Side-chain swaps in a minibinder against a bacterial tetraphosphatase

The target was bis(5'-nucleosyl)-tetraphosphatase [asymmetrical] from a Planctomycetota bacterium.

Target sequence: MSQAETTPIRAAGLLLMVPGNPPEFLLMEHPHRLDFPKGHLETGEGDLEGALREMEEETGIHRDQVRVDPSFRHEVRYRVPSHRFGPGPRDKILVMFLGWLDARPEVVSTEHHGHRWVPWNPPHRIQAQTIDEVLAAVERHMGGQLSLEAP

Starting binder sequence: NLEEALRRKHERTISVMRAGGVSEDEIDSILGEAAASVETPPDEAYQKYHLRRVARKMRRKGASEERIAEAQRQFFELWKLWLAEKARAAQ

The predicted pose of the binder on its target:
Amino acid sequence: MSQAETTPIRAAGLLLMVPGNPPEFLLMEHPHRLDFPKGHLETGEGDLEGALREMEEETGIHRDQVRVDPSFRHEVRYRVPSHRFGPGPRDKILVMFLGWLDARPEVVSTEHHGHRWVPWNPPHRIQAQTIDEVLAAVERHMGGQLSLEAP
Amino acid sequence: NLEEALRRKHERTISVMRAGGVSEDEIDSILGEAAASVETPPDEAYQKYHLRRVARKMRRKGASEERIAEAQRQFFELWKLWLAEKARAAQ
């Protein structure tokens, strides 16, 4: 298998949940799409470390406010465009973690159009790439836990 | 010629961002995503978003405000060339 083509871009992010009935999760707003807080990993940076750093940079939420679920990790693989004179479309691997906050924090962002807290109400049909896949993975994770605790 | 203008402006924009500390992979991603979002007629909200993104990435790397402003000028001129390319393809 040739490594001469391109190495996938690695990125990491967090699905941030606040408790409630229902709980809510955070999405960052772009003009015409939504995304989780996420970004490219730095050289030598671990997946979770990068996810937490990108969260802090994009939202202002400090990592000490977040309880990361150690049993959840989900990879999404997809193609992203390159510029016209670049190496061509690239594979991207996004690693998503699940984090819980005690309460809805203040969110401060300088680059995004905004943010929103979305009620947890699966199945979600928000955005195929990559939001719906990640939310489905979280649903399966949480549904397994609830099944074990069924009345 | 539009093709050569595009190539030169891509090279210039990349060079300024690189000098500002942004990695090659991240520069490629920023430009690729921005080019893919170009619409006719122009979407000013997308343009502003991408300009802010360039600034944040460079500022995180310690780039001077002068270098950031230069990168934004080059990116804005590149965006205009992408618009021209898109308009010609729609004919």
């Amino acid at each position: 298998m040739s490594q001469a083509e391109t190495t996938p871009i690695r990125a990491a992010g967090l699905l941030l949940m606040v408790p409630g009935n229902p709980p809510e999760f955070l999405l960052m707003e772009h003009p015409h799409r939504l995304d989780f807080p996420k970004g490219h990993l730095e050289t030598g940076e671990g997946d979770l470390e990068g996810a937490l750093r990108e969260m802090e940079e994009e939202t202002g939420i400090h990592r000490d406010q977040v309880r990361v679920d150690p049993s959840f990790r989900h990879e999404v693989r997809y193609r992203v465009p390159s510029h016209r004179f670049g190496p061509g479309p690239r594979d991207k691997i996004l690693v998503m973690f699940l984090g819980w906050l005690d309460a809805r924090p203040e969110v401060v962002s300088t680059e995004h159009h905004g943010h929103r807290w979305v009620p947890w109400n699966p199945p979600h049909r928000i955005q195929a790439q990559t939001i719906d896949e990640v939310l489905a993975a979280v649903e399966r994770h949480m549904g397994g836990q609830l099944s074990l605790e069924a009345p | 010629n539009l093709e050569e203008a595009l190539r030169r402006k891509h090279e210039r924009t990349i060079s300024v961002m690189r000098a500002g500390g942004v990695s090659e992979d991240e520069i490629d991603s920023i430009l690729g995503e921005a080019a893919a979002s170009v619409e006719t007629p122009p979407d000013e909200a997308y343009q502003k978003y991408h300009l802010r993104r360039v600034a944040r990435k460079m500022r995180r790397k310690g780039a001077s405000e002068e270098r950031i402003a230069e990168a934004q000028r080059q990116f804005f001129e590149l965006w205009k060339l992408w618009l021209a390319e898109k308009a010609r393809a729609a004919q």

All structures and binding outcomes here were computed predictions, and none was measured in an experiment.

The first candidate, H50Y, was a better predicted binder than the starting design and became the reference for further swaps. His50, in the binder's third helix, had made no steady contact, and Tyr50 only grazed target Arg33. Elsewhere, binder Glu39 gained a hydrogen bond to target His32 and binder Tyr49 settled against target His112, while binder Ser29 lost its hydrogen bond to target His40. Any benefit was probably indirect.

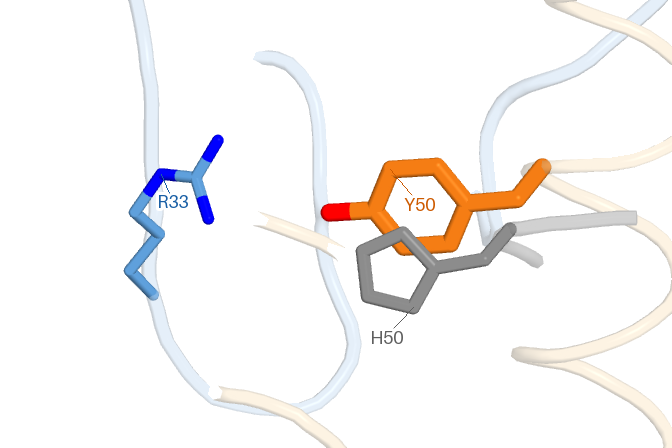
H50Y beside target Arg33, with the old side chain gray, the new one orange and target residues blue. Here and below, any dashes link polar atoms that lie close in one sampled model; the discussion ignores those that don't recur across predictions.

With S37G+Y46T+R56M, predicted binding was weaker. Binder position 37 made no steady contact in either form, and Thr46 replaced tyrosine's packing on target Pro31 and His32 with a hydrogen bond to His32. Binder Arg56 had formed salt bridges with target Glu54, Glu57, Glu58 and Glu111, whereas neutral methionine merely rested on Glu111. The first helix also lost contacts with target Arg84 and Phe85. The missing charge was a plausible cause, though not an isolated one.

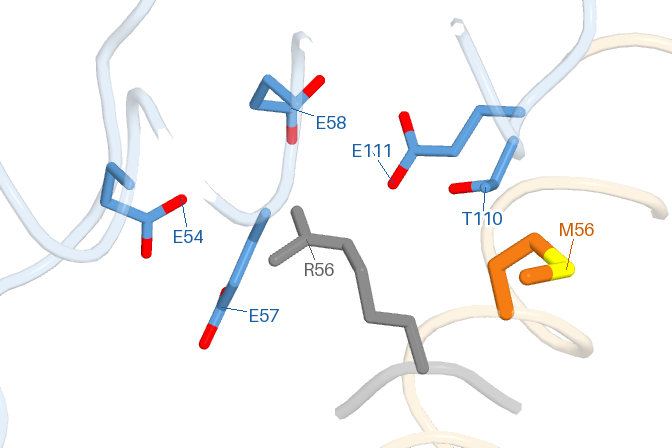
R56M with target Glu54, Glu57, Glu58, Thr110 and Glu111.

H10Y was far inferior by the score. His10, in the binder's first helix, had lain against His83 and Phe85 of a target loop. With tyrosine, the complex could not be modelled reliably, so whether the larger ring crowded that loop remained a conjecture.

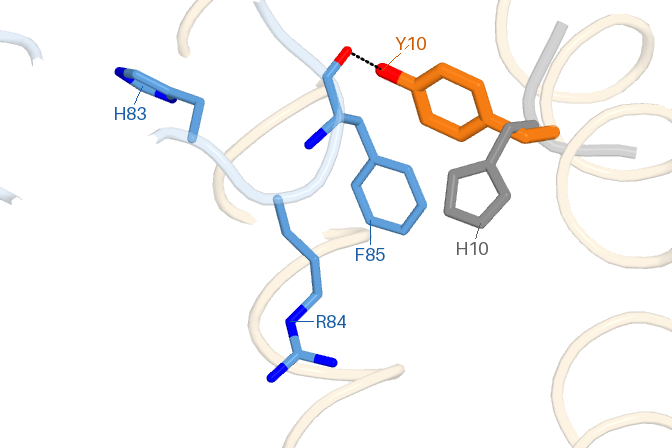
H10Y with target His83, Arg84 and Phe85.

The D28L candidate was a poorer predicted binder. Asp28, in the binder's second helix, had hydrogen-bonded to target Ser82 and packed against Ser82, His83 and Pro87. Leucine, similar in shape but unable to hydrogen-bond through its side chain, kept only Pro87. This site appeared to favor a polar group.

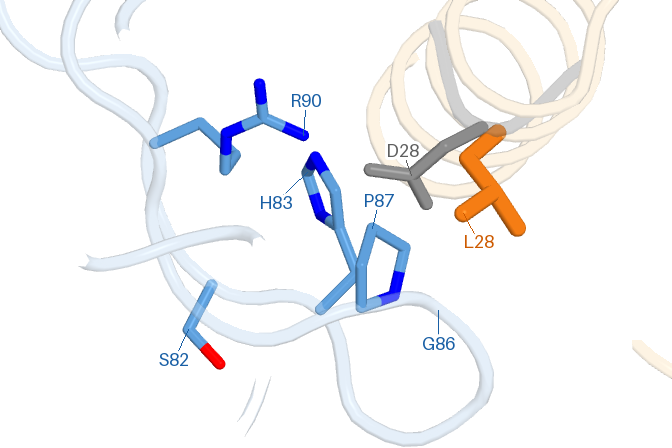
D28L with target Ser82, His83, Pro87 and Arg90.

Predicted binding was much weaker for I14Q+D25E+K61W. In the reference, binder Ile14 had only brushed target His83, while binder Asp25 and Lys61 had formed salt bridges with target Arg90 and Glu42, respectively. The swaps lengthened the acid and removed the positive charge, but no dependable arrangement emerged to show which change mattered.

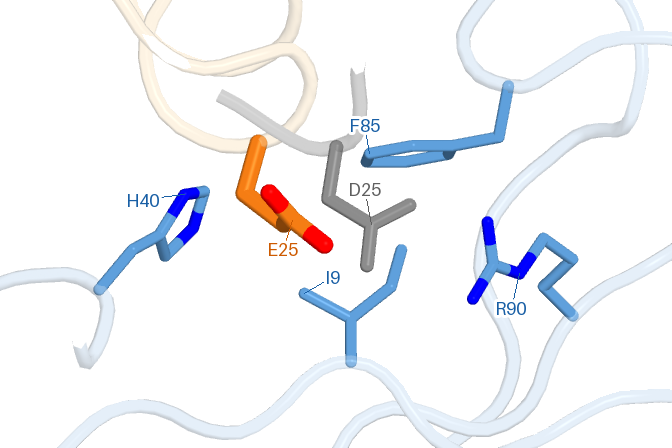
D25E with target Ile9, His40, Phe85 and Arg90.

R56E made a far poorer predicted binder, with no trustworthy placement on the target. It put a negative charge where the binder's arginine had paired with a cluster of target glutamates. Lost attraction and added repulsion were the likely reasons, and the loss of attraction also fitted the earlier result with methionine.

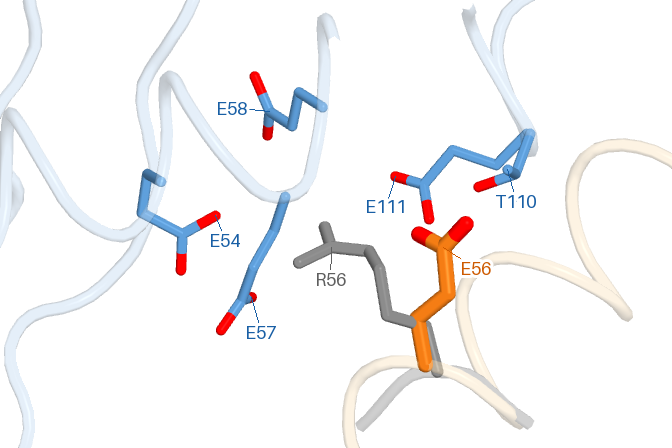
R56E laid onto the earlier design's pose, with target Glu54, Glu57, Glu58 and Glu111.

By the score, H10M was inferior to the reference. Methionine packed on target His83 and Phe85, as histidine had, but binder Asp28 lost its hydrogen bond and packing with target Ser82. Covering the same residues was apparently insufficient when the neighboring polar contact gave way.

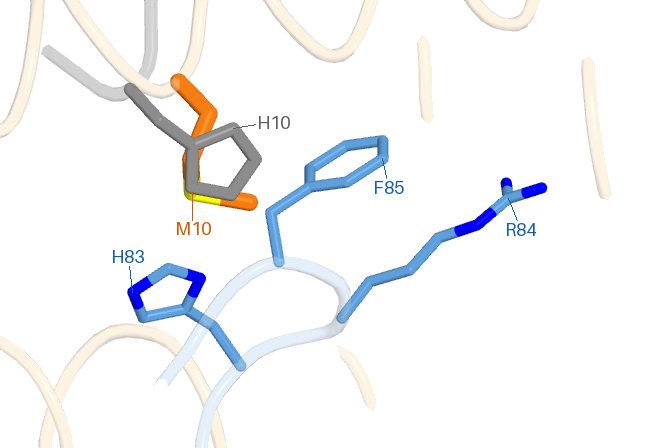
H10M with target His83, Arg84 and Phe85.

Y46S gave stronger predicted binding and became the reference. The small serine in the binder's third helix kept contact with target Pro31 but released His32, against which binder Asp43 now packed. Binder Arg53 no longer sat near the like charge of target Arg33, although binder Glu39 and Asp28 lost contacts with target His32 and Pro87, respectively. Removing the ring may have allowed a better seating. The result also cautioned against blaming the small Thr46 for its candidate's earlier decline.

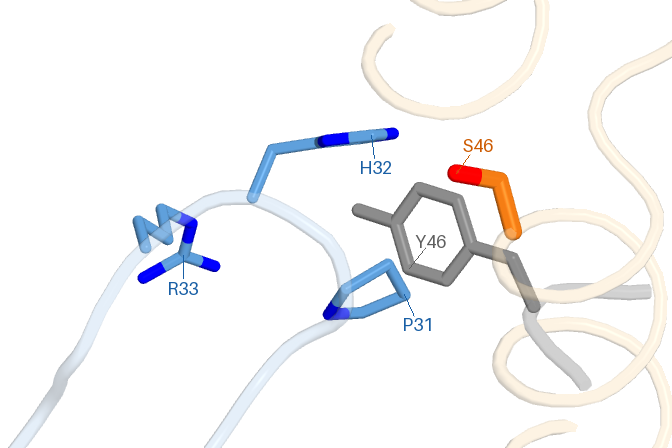
Y46S with target Pro31, His32 and Arg33.

S23Y was inferior by the score. Ser23, in a binder loop, had made no steady contact, whereas tyrosine packed on target His40 and Glu42 and hydrogen-bonded to Glu42 and Thr43. However, binder Asp25 exchanged its salt bridge with target Arg90 for a hydrogen bond to His40, and binder Arg53 again approached target Arg33. The new contacts seemingly cost more than they contributed.

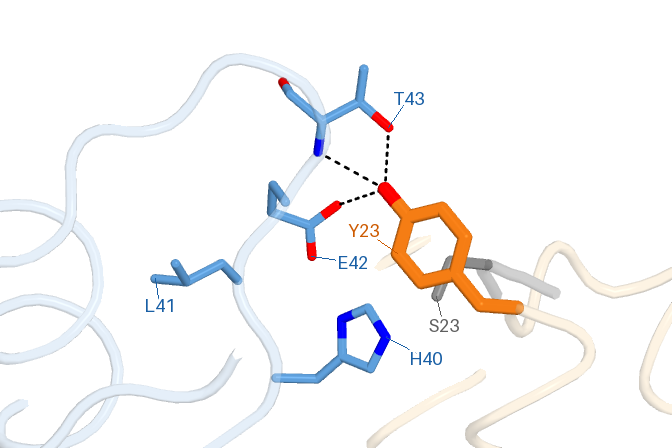
S23Y with target His40, Leu41, Glu42 and Thr43.

H10Y, tried again on the reference containing Ser46, gave weaker predicted binding. Here binder His10 had no steady contact, and tyrosine did reach target His83 and Phe85. Binder Asp28 regained target Pro87 but lost its hydrogen bonds to Ser82 and the backbone of His83. As with methionine, a larger residue at position 10 seemed to unsettle Asp28.

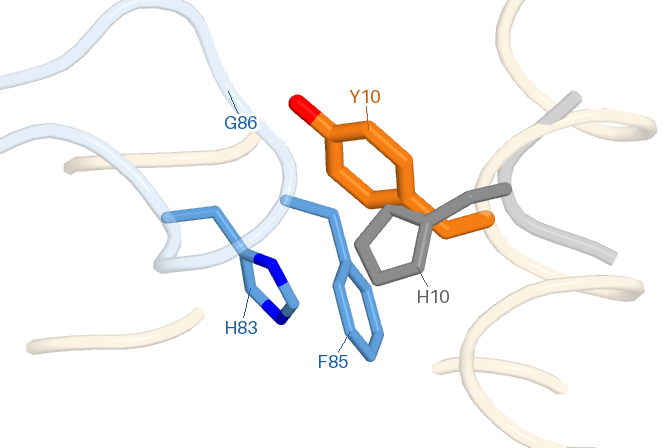
H10Y with target His83, Phe85 and Gly86.

The candidate D25E+Y49E+R60K was a much poorer predicted binder, and its position on the target was uncertain. Binder Tyr49 had hydrogen-bonded to target His30 and packed against His30, Pro31, Glu111 and His112. Glutamate removed that ring and risked repelling Glu111. The other swaps altered the binder's partners for target Arg90 and Glu57, so blame could not be assigned.

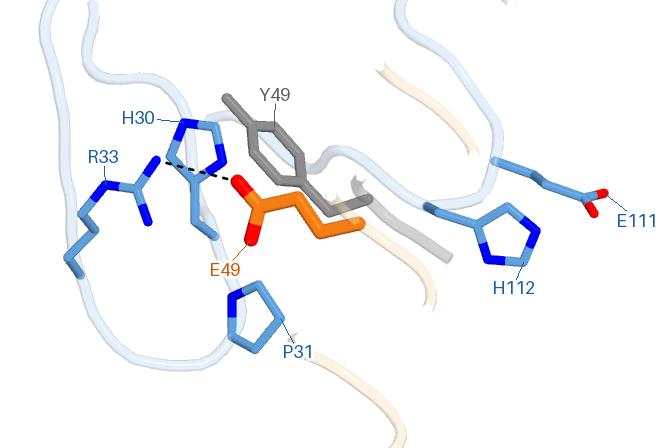
Y49E with target His30, Pro31, Arg33, Glu111 and His112.

For E26N+I27T+Y49Q, predicted binding was far weaker, again without a credible complex. Binder Glu26 had hydrogen-bonded to target His40, and binder Ile27 had made no steady contact. Glutamine at position 49 added no charge, which suggested that losing the ring might itself be costly, although the accompanying swaps left this open.

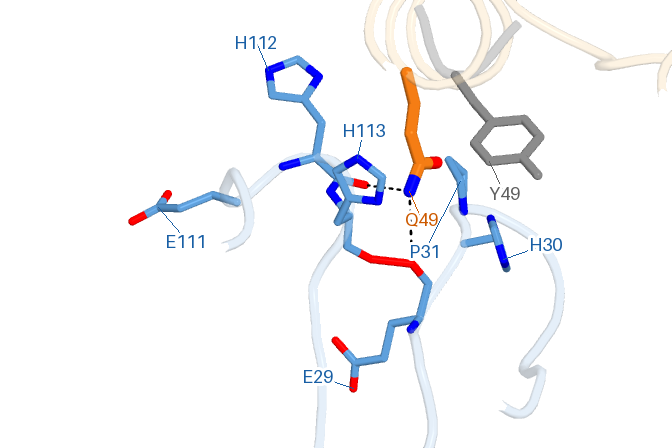
Y49Q with target His30, Pro31, Glu111 and His112.

P41E+Y49F+R52K was superior by the score and was carried forward as the reference. Binder Phe49 kept all of tyrosine's packing without the hydrogen bond to target His30, suggesting that the ring mattered more than the hydroxyl. Glu41, in a binder loop, reached target His32, which proline had not steadily touched, and Lys52 rested on target Glu111 as arginine had. Binder Arg53 also gained a salt bridge with Glu111. The credit belonged to the swaps as a group.

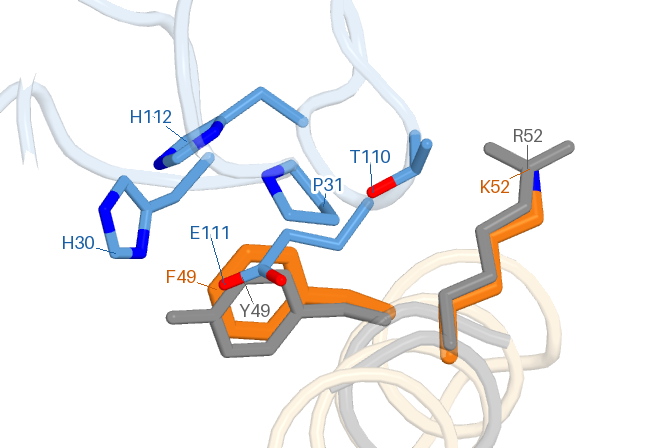
Y49F and R52K with target His30, Pro31, Glu111 and His112.

E3K+D25Q+K57E proved far inferior by the score and yielded no reliable structure. Binder Glu3, Asp25 and Lys57 had formed salt bridges with target Arg84, Arg90 and Glu54, respectively. Reversing two charges and neutralizing the other probably spoiled the electrostatic match, but their shares could not be separated.

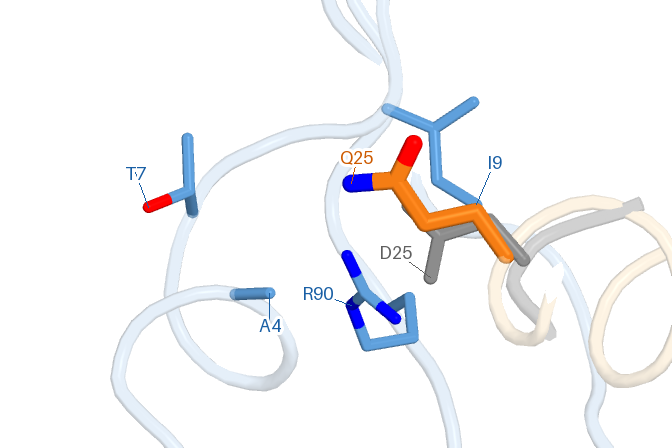
D25Q laid onto the earlier design's pose, with target Ile9 and Arg90.

Predicted binding was also much weaker with E26H+A45V+R60K. Binder Glu26 had rested on target His40, Ala45 on target Pro31, and Arg60 had bridged target Glu42 and Glu57. Valine added bulk, and lysine kept the charge without arginine's broad hydrogen-bonding group. With no convincing model of the complex, the cause remained unresolved.

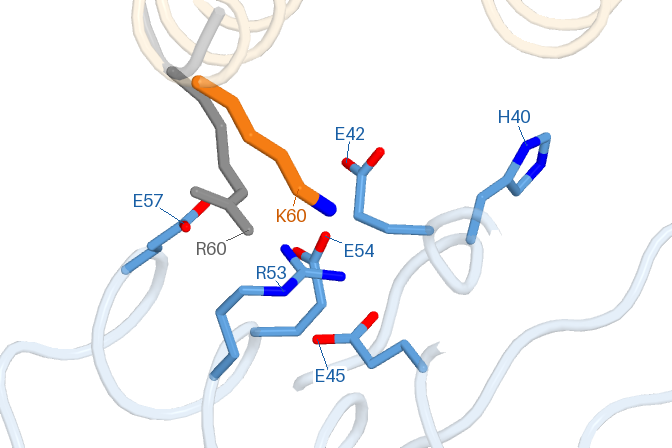
R60K laid onto the earlier design's pose, with target Glu42, Arg53, Glu54 and Glu57.

E3N left predicted binding about the same, and the reference was retained. Asparagine in the binder's first helix replaced the salt bridge to target Arg84 with a hydrogen bond, while binder Arg53 gained a salt bridge with target Glu58. A negative charge at position 3 thus seemed dispensable.

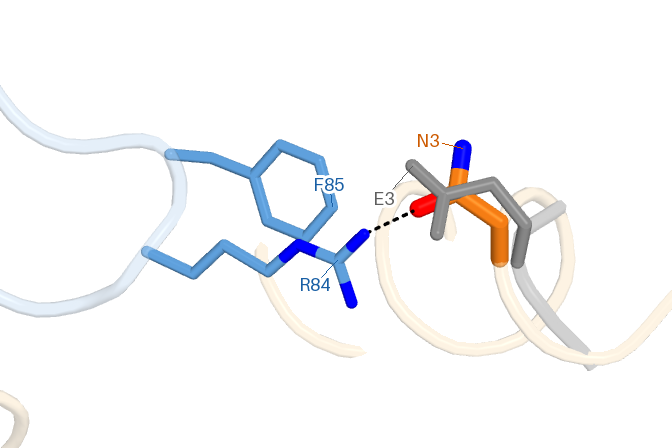
E3N with target Arg84 and Phe85.

D43T was roughly equal by the score and was not adopted. Threonine in the binder's loop gave up aspartate's hydrogen bond and packing with target His32, and binder Glu41 and Ala45 also lost contacts. Binder Ser37 and Thr40 engaged His32 instead, apparently compensating.

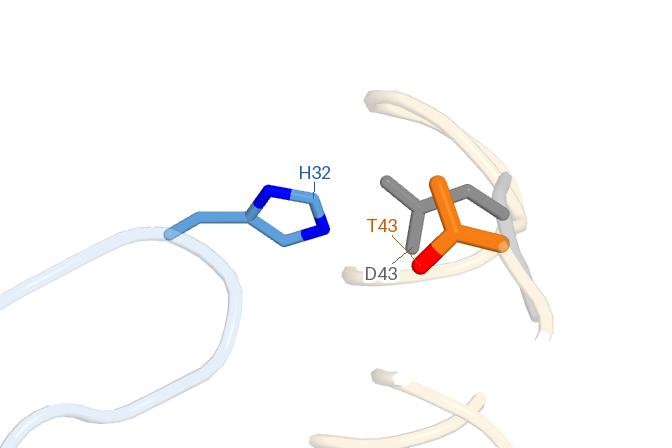
D43T with target His32.

The best design overall therefore carried P41E+Y46S+Y49F+H50Y+R52K. It was a far better predicted binder than the starting design, and its interface was modelled with confidence.

Final binder sequence: NLEEALRRKHERTISVMRAGGVSEDEIDSILGEAAASVETEPDEASQKFYLKRVARKMRRKGASEERIAEAQRQFFELWKLWLAEKARAAQ

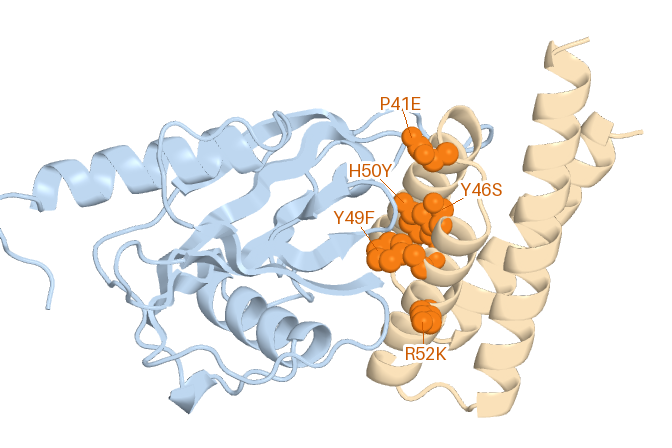
The final complex, with the target pale blue, the binder pale orange and side chains differing from the start as orange spheres.

Against this target, the predictions favored a positively charged third helix facing the target's glutamates, most clearly through binder Arg56, with Lys57, Arg60 and Lys61 adding salt bridges. They favored an aromatic ring at binder position 49 against target His30, Pro31, Glu111 and His112, with serine at 46 and tyrosine at 50. At the target loop from Ser82 to Pro87, they preferred binder His10 and a hydrogen-bonding Asp28. Binder Asp25 opposite target Arg90 appeared worth keeping, although positions 25, 49, 57, 60 and 61 were changed only in combinations. Binder positions 3 and 43 tolerated neutral polar residues. The predictions disfavored an acid at 56, larger residues at 10, leucine at 28, and added contacts that displaced an existing salt bridge.